# Fitting a nanobody to an Aquimarina DUF3887 protein

A helical phenylalanine is the landmark of this site on the DUF3887 domain-containing protein from Aquimarina. Hydrophobic side chains keep it company, and the site extends to strands bearing acidic residues. Every complex described here is a computed model, and every binding outcome is a prediction drawn from those models.

Target sequence: MKHTLILLFSTVLSMTITAQEADAYKKVTTSFTEHFNQQDAAAIFELYTPETQNDITKEGVAAFVKGCYSQFGKLTQTEFQNTSGKVHTYTATFEKASLSMELLLDDQDKIISIQFDQL

Starting nanobody: QVQLVESGGGLVQAGGSLRLSCAASGFILSTLPMGWYRQAPGKEREFVAAIDLYSGSTYYADSVKGRFTISRDNAKNTVYLQMNSLKPEDTAVYYCAVGRGLSISKESNYKYWGQGTQVTVSS

Predicted complex (target, then binder):
Amino acid sequence: MKHTLILLFSTVLSMTITAQEADAYKKVTTSFTEHFNQQDAAAIFELYTPETQNDITKEGVAAFVKGCYSQFGKLTQTEFQNTSGKVHTYTATFEKASLSMELLLDDQDKIISIQFDQL
Amino acid sequence: QVQLVESGGGLVQAGGSLRLSCAASGFILSTLPMGWYRQAPGKEREFVAAIDLYSGSTYYADSVKGRFTISRDNAKNTVYLQMNSLKPEDTAVYYCAVGRGLSISKESNYKYWGQGTQVTVSS
Repeated sequence: MKHTLILLFSTVLSMTITAQEADAYKKVTTSFTEHFNQQDAAAIFELYTPETQNDITKEGVAAFVKGCYSQFGKLTQTEFQNTSGKVHTYTATFEKASLSMELLLDDQDKIISIQFDQL
Repeated sequence: QVQLVESGGGLVQAGGSLRLSCAASGFILSTLPMGWYRQAPGKEREFVAAIDLYSGSTYYADSVKGRFTISRDNAKNTVYLQMNSLKPEDTAVYYCAVGRGLSISKESNYKYWGQGTQVTVSS
């Protein structure tokens, strides 16, 4: 008995939903990068919402900028990865390390939250 | 992996003192805040104290101001909570936490948590 092998090519149309970086978030990450590399902690503080400014300190921002720059060097790239709701996740690449960076903006493009972690 | 280990809890009479310790290991951005939370039975976890490590600024919940002192030994990667004039209302599990951002009192800023240490204050 000869069995003819019939190759069926089925094309499955895969819908890939690719997360898209919002323009406001790109603008804020660009500003953050510039201010960090200039060690301009006052300019970084001003990126936050007024509400978050009440729960952070200028001294804390200055310590973060100085400490991270001394330990890791310049922030050379923020590479968009994905979104979850309004939260944008980036890989933040410094000269000596890479970190996870999560960013959340309000409706006026101010930082509600920016958080760093190991990858 | 970040690990936090609390110690120093126990049973103490009202008016007494305890000192809690939190030893941290693994990846820690020393420029981000560390703090203490507590949870009493049947209640939500609440902020107790935090320290901004660069400026040395300390922050306290109103219920503990003047009685509790947070401090850090950077050489040991350890945070302390000195608890004086203890009240029965201070009875809780105390948790150490490490922040991922610069917010001081928002629980959502803290990702890494210890297992907790029990503090029981008897009358």

Numbering runs sequentially along each chain, without an antibody scheme. The landmark is target Phe64, touched by the binder's CDR1 and CDR3 loops. All mutations are in the binder, and each mutant is built on and compared with the baseline, the best design so far.

## 1. Y59F, S103Y, Y112D

In CDR2, Tyr59 rests on target Thr57. In CDR3, Ser103 grazes target Thr52, Asp55 and Ile56, while Tyr112 hydrogen-bonds to target Asp117.

The mutant is predicted to diminish binding sharply. Tyr103 packs where serine only grazed, but Phe59 and Asp112 lose steady contact. Putting an acid in place of a partner for target Asp117 is a plausible culprit.

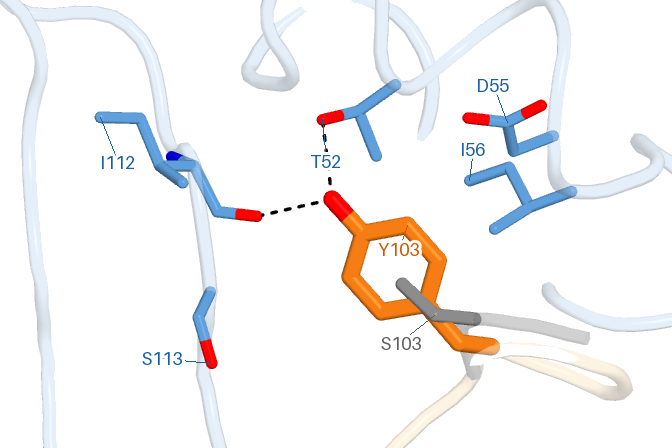
S103Y beside target Thr52, Asp55 and Ile56, with the old side chain gray, the new one orange and target residues blue. Each close-up shows one of several predicted models, with close polar atoms joined by dashes; some don't hold up in repeat predictions, and the text doesn't count them.

## 2. T31I, I104P

Thr31 in CDR1 lies against target Phe64 and Gly67, and Ile104 in CDR3 bonds to target Asp55 backbone to backbone.

This is a much poorer predicted binder. Ile31 additionally reaches target Cys68, but position 104 loses its hydrogen bonds. Proline has no amide hydrogen to donate, which probably unfastens this stretch.

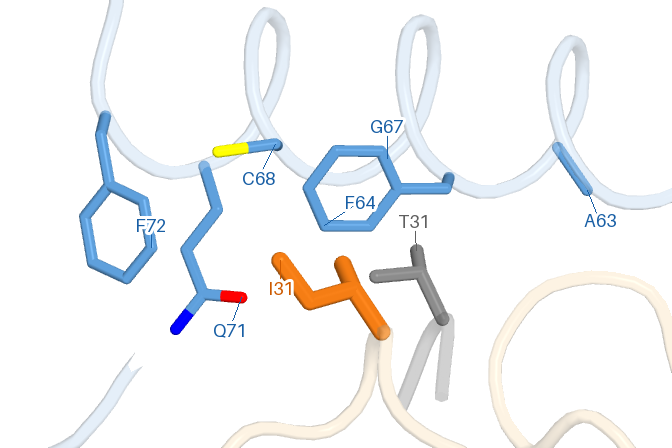
T31I with target Phe64, Gly67 and Cys68.

## 3. Y54F, L102F, Y112F

Tyr54 in CDR2 contacts target Ala63 and Lys66. Leu102 in CDR3 nestles among target Ile56, Val61 and Phe64, and Tyr112 bonds to target Asp117.

The combination is predicted to be severely damaging. The model finds no reliable placement for the nanobody, so contacts cannot tell us why.

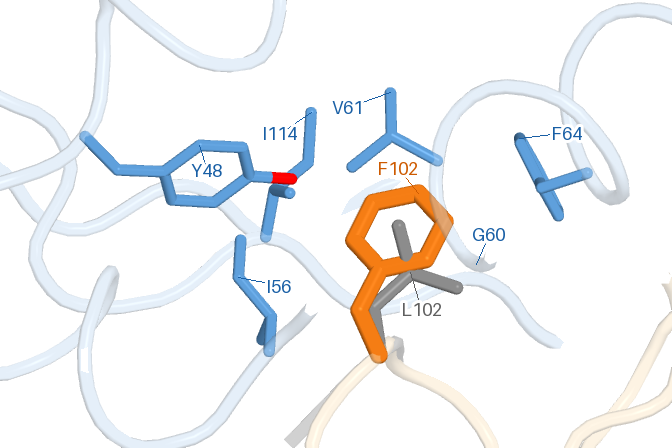
L102F with target Ile56, Val61 and Phe64.

## 4. F27L, N109T, Y112Q

Phe27 in CDR1 leans on target Leu99 and Gln118. In CDR3, Asn109 skims target Gln115 and Tyr112 holds target Asp117.

Predicted binding diminishes greatly, and the docking is too uncertain to interpret. Every replacement of binder Tyr112 has fared badly, though always alongside other mutations.

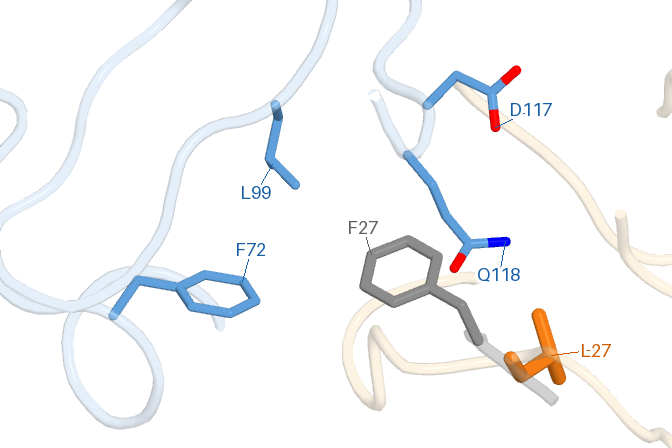
F27L with target Phe72, Leu99 and Gln118.

## 5. L29F, S105L

Leu29 in CDR1 touches target Phe72, while Ser105 in CDR3 hydrogen-bonds to target Asp55 through both backbone and side chain.

The result is a far poorer predicted binder. Phe29 spreads onto target Leu99 and Phe116, but Leu105 makes neither bond, and binder Ile104 loses its backbone pairing. Disrupting the network around target Asp55 likely outweighs the added packing.

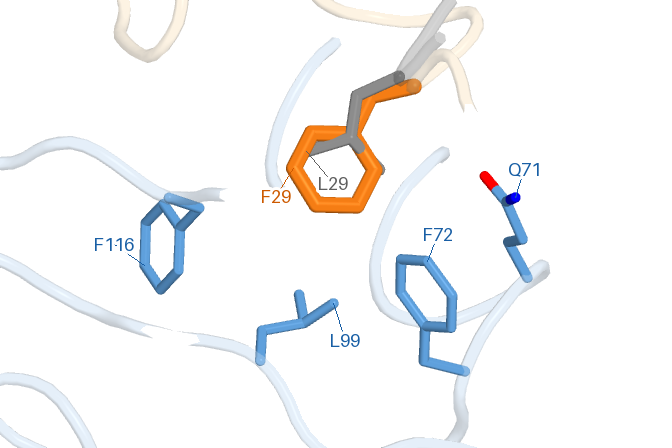
L29F with target Phe72, Leu99 and Phe116.

## 6. S55R, R100K

Ser55 in CDR2 has no stable partner. Arg100 in CDR3 forms a salt bridge with target Glu102, a hydrogen bond with target Gln115 and a backbone pairing with target Phe116.

The pair is predicted to be highly damaging. Arg55 finds no partner either. Lys100 keeps the backbone pairing but bridges to target Asp117 instead and drops the Gln115 bond, perhaps because one amine cannot span what a guanidinium can.

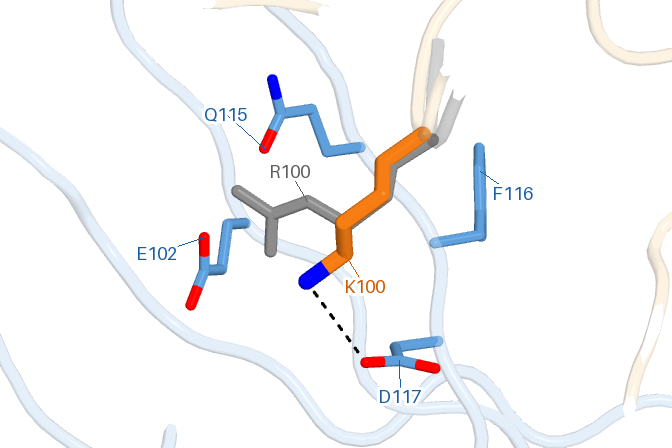
R100K with target Glu102, Gln115 and Asp117.

## 7. T31V, G99A, R100G

Thr31 sits on target Phe64 and Gly67, Gly99 in CDR3 makes no lasting contact, and Arg100 engages target Glu102 and Gln115 through Asp117.

These mutations are predicted to boost binding, and all three enter the baseline. Val31 adds target Cys68, while Ala99 remains out of contact. Gly100 preserves the backbone bond to target Phe116, and binder Lys111 takes over the bridge to target Glu102. Better hydrophobic packing and less crowding along the strand may both contribute.

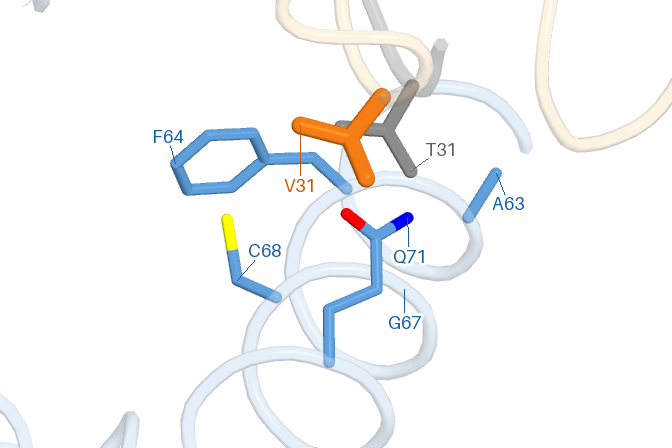
T31V with target Phe64, Gly67 and Cys68.

## 8. G101Q, N109Y

In CDR3, Gly101 brushes target Ile114 and Gln115, and Asn109 also lies near the latter.

The mutant is predicted to diminish binding substantially. Gln101 packs against target Gln115 and Tyr109 makes only glancing contacts, while binder Leu29 and Val31 lose some packing. Extra bulk here may shift CDR1.

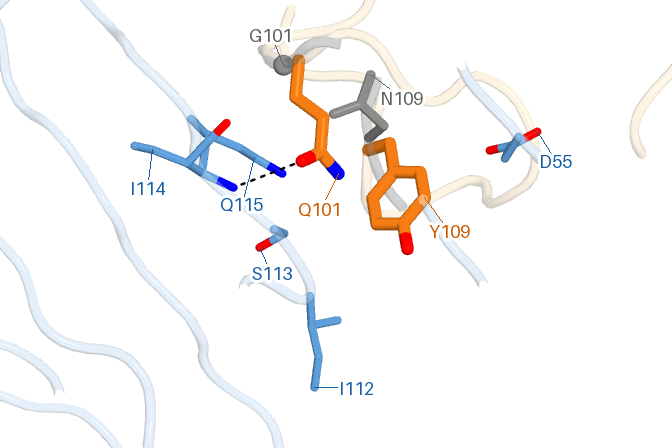
G101Q and N109Y with target Asp55, Ile114 and Gln115.

## 9. L32I, G100R

Leu32 in CDR1 contacts target Phe64, and Gly100 offers just its backbone bond to target Phe116.

This proves a much poorer predicted binder. Ile32 keeps its partner. The restored arginine reclaims target Glu102 while binder Lys111 loses it, suggesting that the two cations compete, although isoleucine's branching could also be costly.

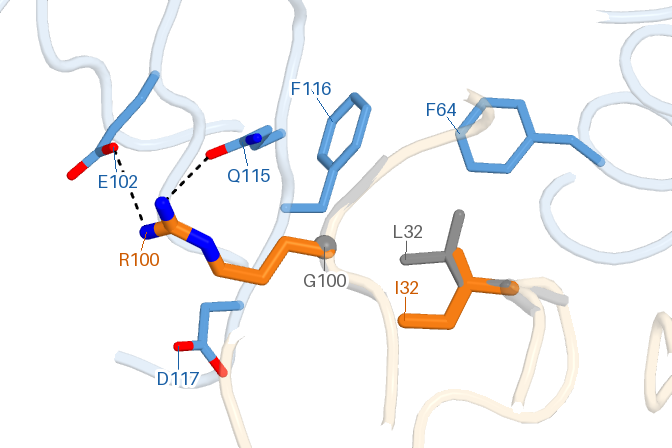
G100R and L32I with target Phe64, Glu102 and Phe116.

## 10. Y59T, S108N, K111R

Tyr59 rests on target Thr57. In CDR3, Ser108 bonds through its backbone to target Gln115, and Lys111 bridges to target Glu102 while lying against Gln115 and Asp117.

The set is predicted to be damaging, though less drastically. Asn108 retains the backbone bond and Arg111 bridges both target acids, but Thr59 loses contact. That loss, with contacts shed by binder Phe27 and Lys106, may outweigh any gain.

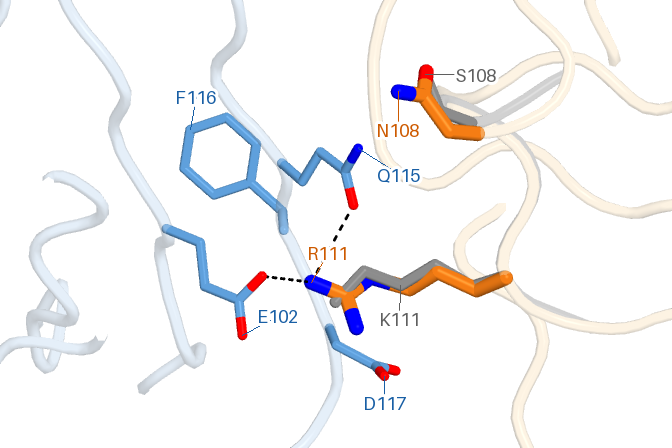
K111R and S108N with target Glu102, Gln115 and Asp117.

## 11. D52N, K111R

Asp52 in CDR2 grazes target Gly60 and Ala63, and Lys111 pairs with target Glu102.

The mutant is a better predicted binder and becomes the baseline. Arg111 again bridges target Glu102 and Asp117 and hydrogen-bonds to Gln115, while Asn52 remains marginal. Arginine's broad cationic head seems suited to this acidic patch, which would implicate its companions in mutant 10. Removing the charge at binder position 52 may help too.

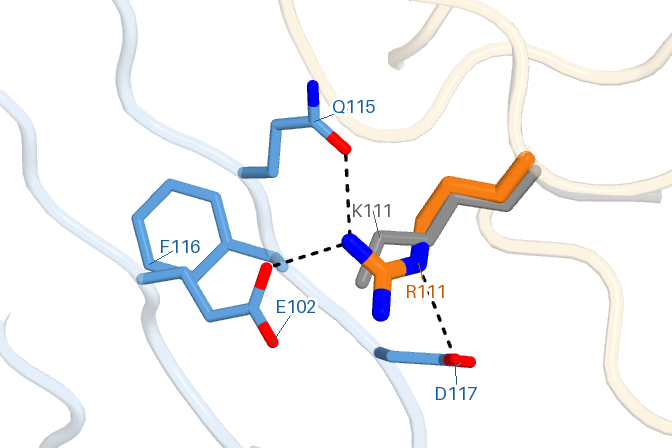
K111R with target Glu102, Gln115 and Asp117.

## 12. S30I, K106R

Ser30 in CDR1 only just reaches target Gln71, and Lys106 in CDR3 bonds to target Asp55 through its backbone.

Both together are predicted to be tolerated, with no clear gain, so the baseline stands. Ile30 has no steady partner. Arg106 keeps the backbone bond and adds bonds to target Thr52 and Ile112, possibly offset by binder Val31 losing target Cys68.

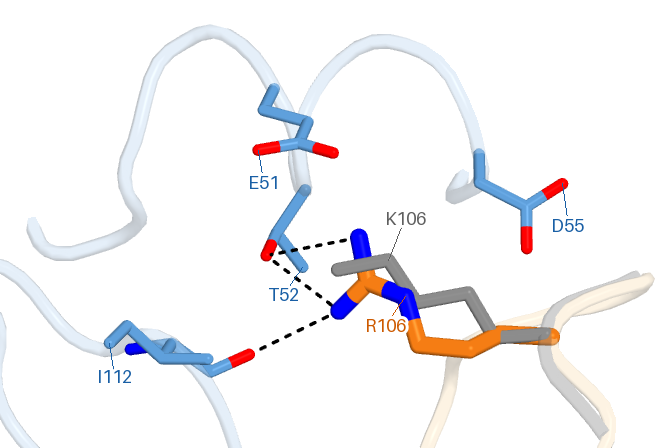
K106R with target Thr52, Asp55 and Ile112.

## 13. N52E, R111D

Asn52 skims target Ala63, while Arg111 spans target Glu102, Gln115 and Asp117.

Predicted binding diminishes steeply. Glu52 stays peripheral, and Asp111 forfeits both salt bridges and sits close to target Asp117. Exchanging attraction for repulsion is the likeliest cause.

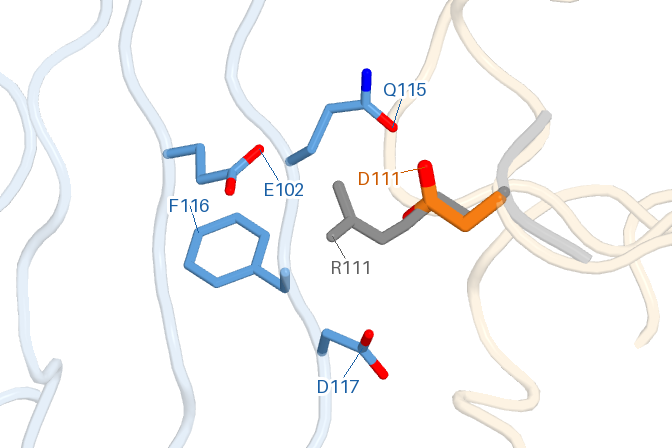
R111D with target Glu102, Gln115 and Asp117.

## 14. Y54I, Y59N

In this baseline, Tyr54 covers target Ala63 and Gly67, and Tyr59 lightly touches target Thr57 and Glu59.

Replacing both rings is predicted to be very damaging. Ile54 keeps only target Ala63, Asn59 has no stable contact, and CDR3 loses backbone bonds to target Asp55. The tyrosines may help seat the whole nanobody.

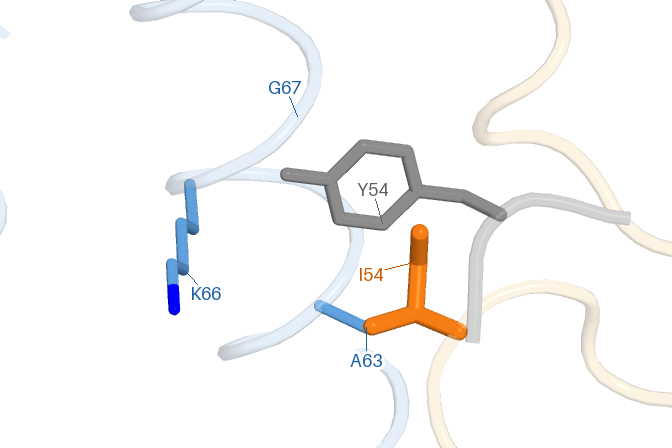
Y54I with target Ala63, Lys66 and Gly67.

## 15. S57L, G100F, N109Q

Ser57 in CDR2 hydrogen-bonds to target Glu59, Gly100 pairs with target Phe116, and Asn109 brushes target Gln115.

The mutant is a far poorer predicted binder. All three new side chains find packing, Phe100 against target Gln115 and Asp117, yet the serine's bond goes and binder Phe27, Tyr54 and Ile104 lose contacts. As in mutants 8 and 9, bulk beside the strand may displace other parts of the interface.

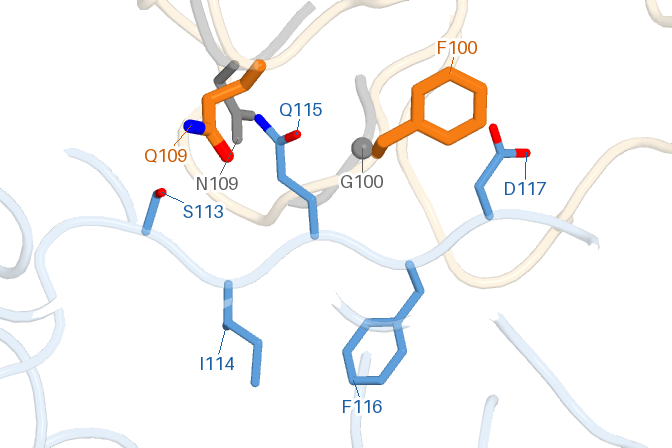
G100F and N109Q with target Gln115, Phe116 and Asp117.

## 16. V31M, K106T

Val31 lies against target Phe64, Gly67 and Cys68, while Lys106 holds target Asp55 by its backbone alone.

The pair is predicted to be advantageous, and both mutations join the baseline. Met31 keeps the same partners, perhaps fitting them more closely with its flexible chain. Thr106 adds a side-chain hydrogen bond to target Asp55. Either could account for the gain.

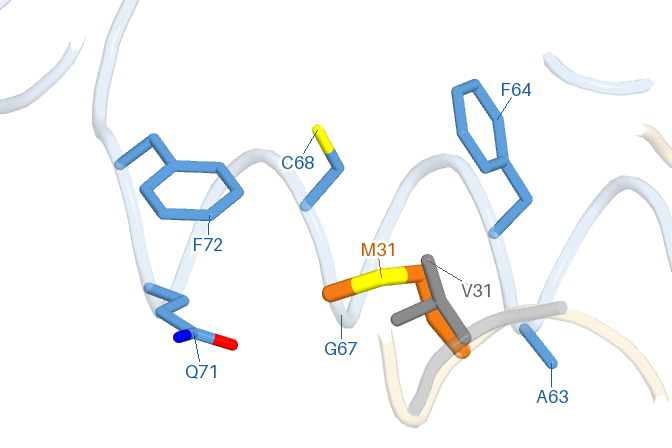
V31M with target Phe64, Gly67 and Cys68.

## 17. Y54F, S103E, T106E

Tyr54 covers target Ala63, Lys66 and Gly67. Ser103 sits loosely by target Thr52, Asp55 and Ile56, and Thr106 bonds to that aspartate.

These mutations are predicted to diminish binding markedly. Phe54 loses target Gly67, Glu103 makes only faint contacts, and Glu106 lets go entirely. Two new carboxylates near target Asp55 probably push the loop away, consistent with binder Ile104 losing its backbone pairing.

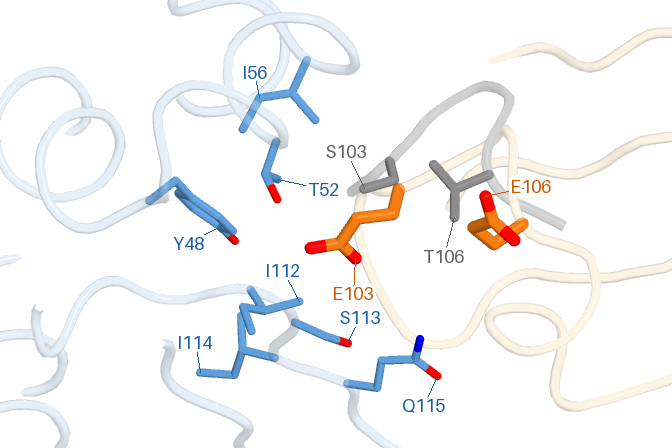
S103E and T106E with target Tyr48, Thr52 and Ile56.

## 18. F27Y, Y54D, L102Y

Phe27 contacts target Leu99 and Gln118, Tyr54 lies over target Ala63, Lys66 and Gly67, and Leu102 sits among target Tyr48, Ile56, Val61 and Phe64.

The trio is predicted to be strongly damaging. Tyr27 trades target Leu99 for a bond to Gln71, Asp54 scarcely reaches the helix, and Tyr102 exchanges target Tyr48 for Gly60. Added polarity probably suits these largely nonpolar contacts poorly.

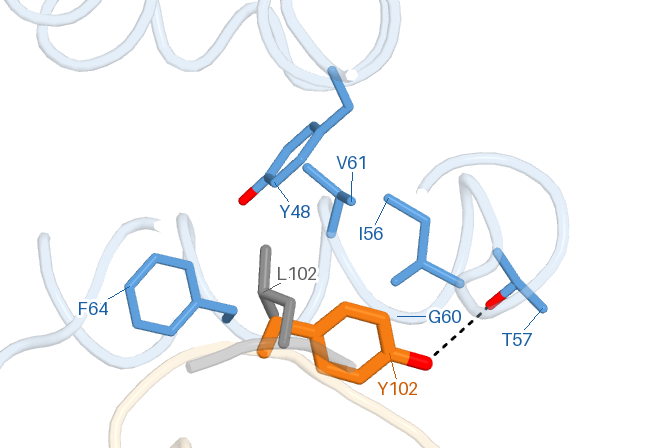
L102Y with target Tyr48, Ile56, Val61 and Phe64.

## What this target wants

The best design is mutant 16, a far better predicted binder than the start, with a confidently modelled interface. It carries T31M, D52N, G99A, R100G, K106T and K111R.

Final nanobody: QVQLVESGGGLVQAGGSLRLSCAASGFILSMLPMGWYRQAPGKEREFVAAINLYSGSTYYADSVKGRFTISRDNAKNTVYLQMNSLKPEDTAVYYCAVAGGLSISTESNYRYWGQGTQVTVSS

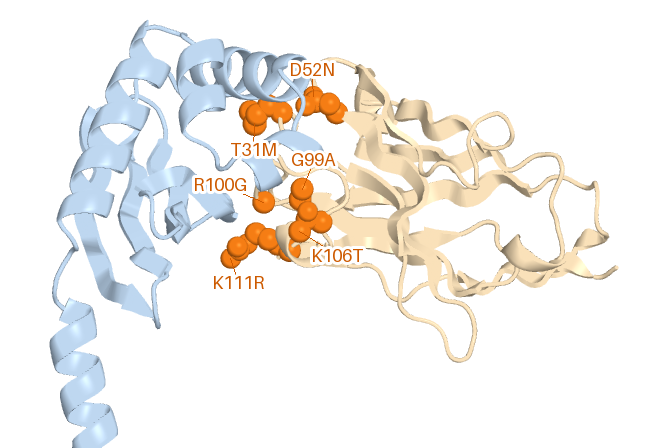
The final complex, with the target pale blue, the binder pale orange and side chains that differ from the start as orange spheres.

Because mutations came in groups, preferences at single positions are inferences. Around target Phe64, the predictions favor aliphatic binder side chains: Met31, Leu32 and Leu102. Binder Phe27, Leu29 and Tyr54 extend that packing, and Tyr59 bonds to target Thr57.

At target Asp55, they favor an intact binder backbone from 104 to 106, with small hydroxyl side chains at 105 and 106. Along the strand, they favor binder Gly100 pairing with target Phe116, binder Arg111 bridging target Glu102 and Asp117, and binder Tyr112 bonding to that same aspartate.

The predictions argue against proline at binder position 104, acids facing target Asp55 or Asp117, bulk at binder positions 100, 101 and 109, and replacing the interface tyrosines. A new contact is seldom predicted to pay when it costs the backbone pairing with target Asp55.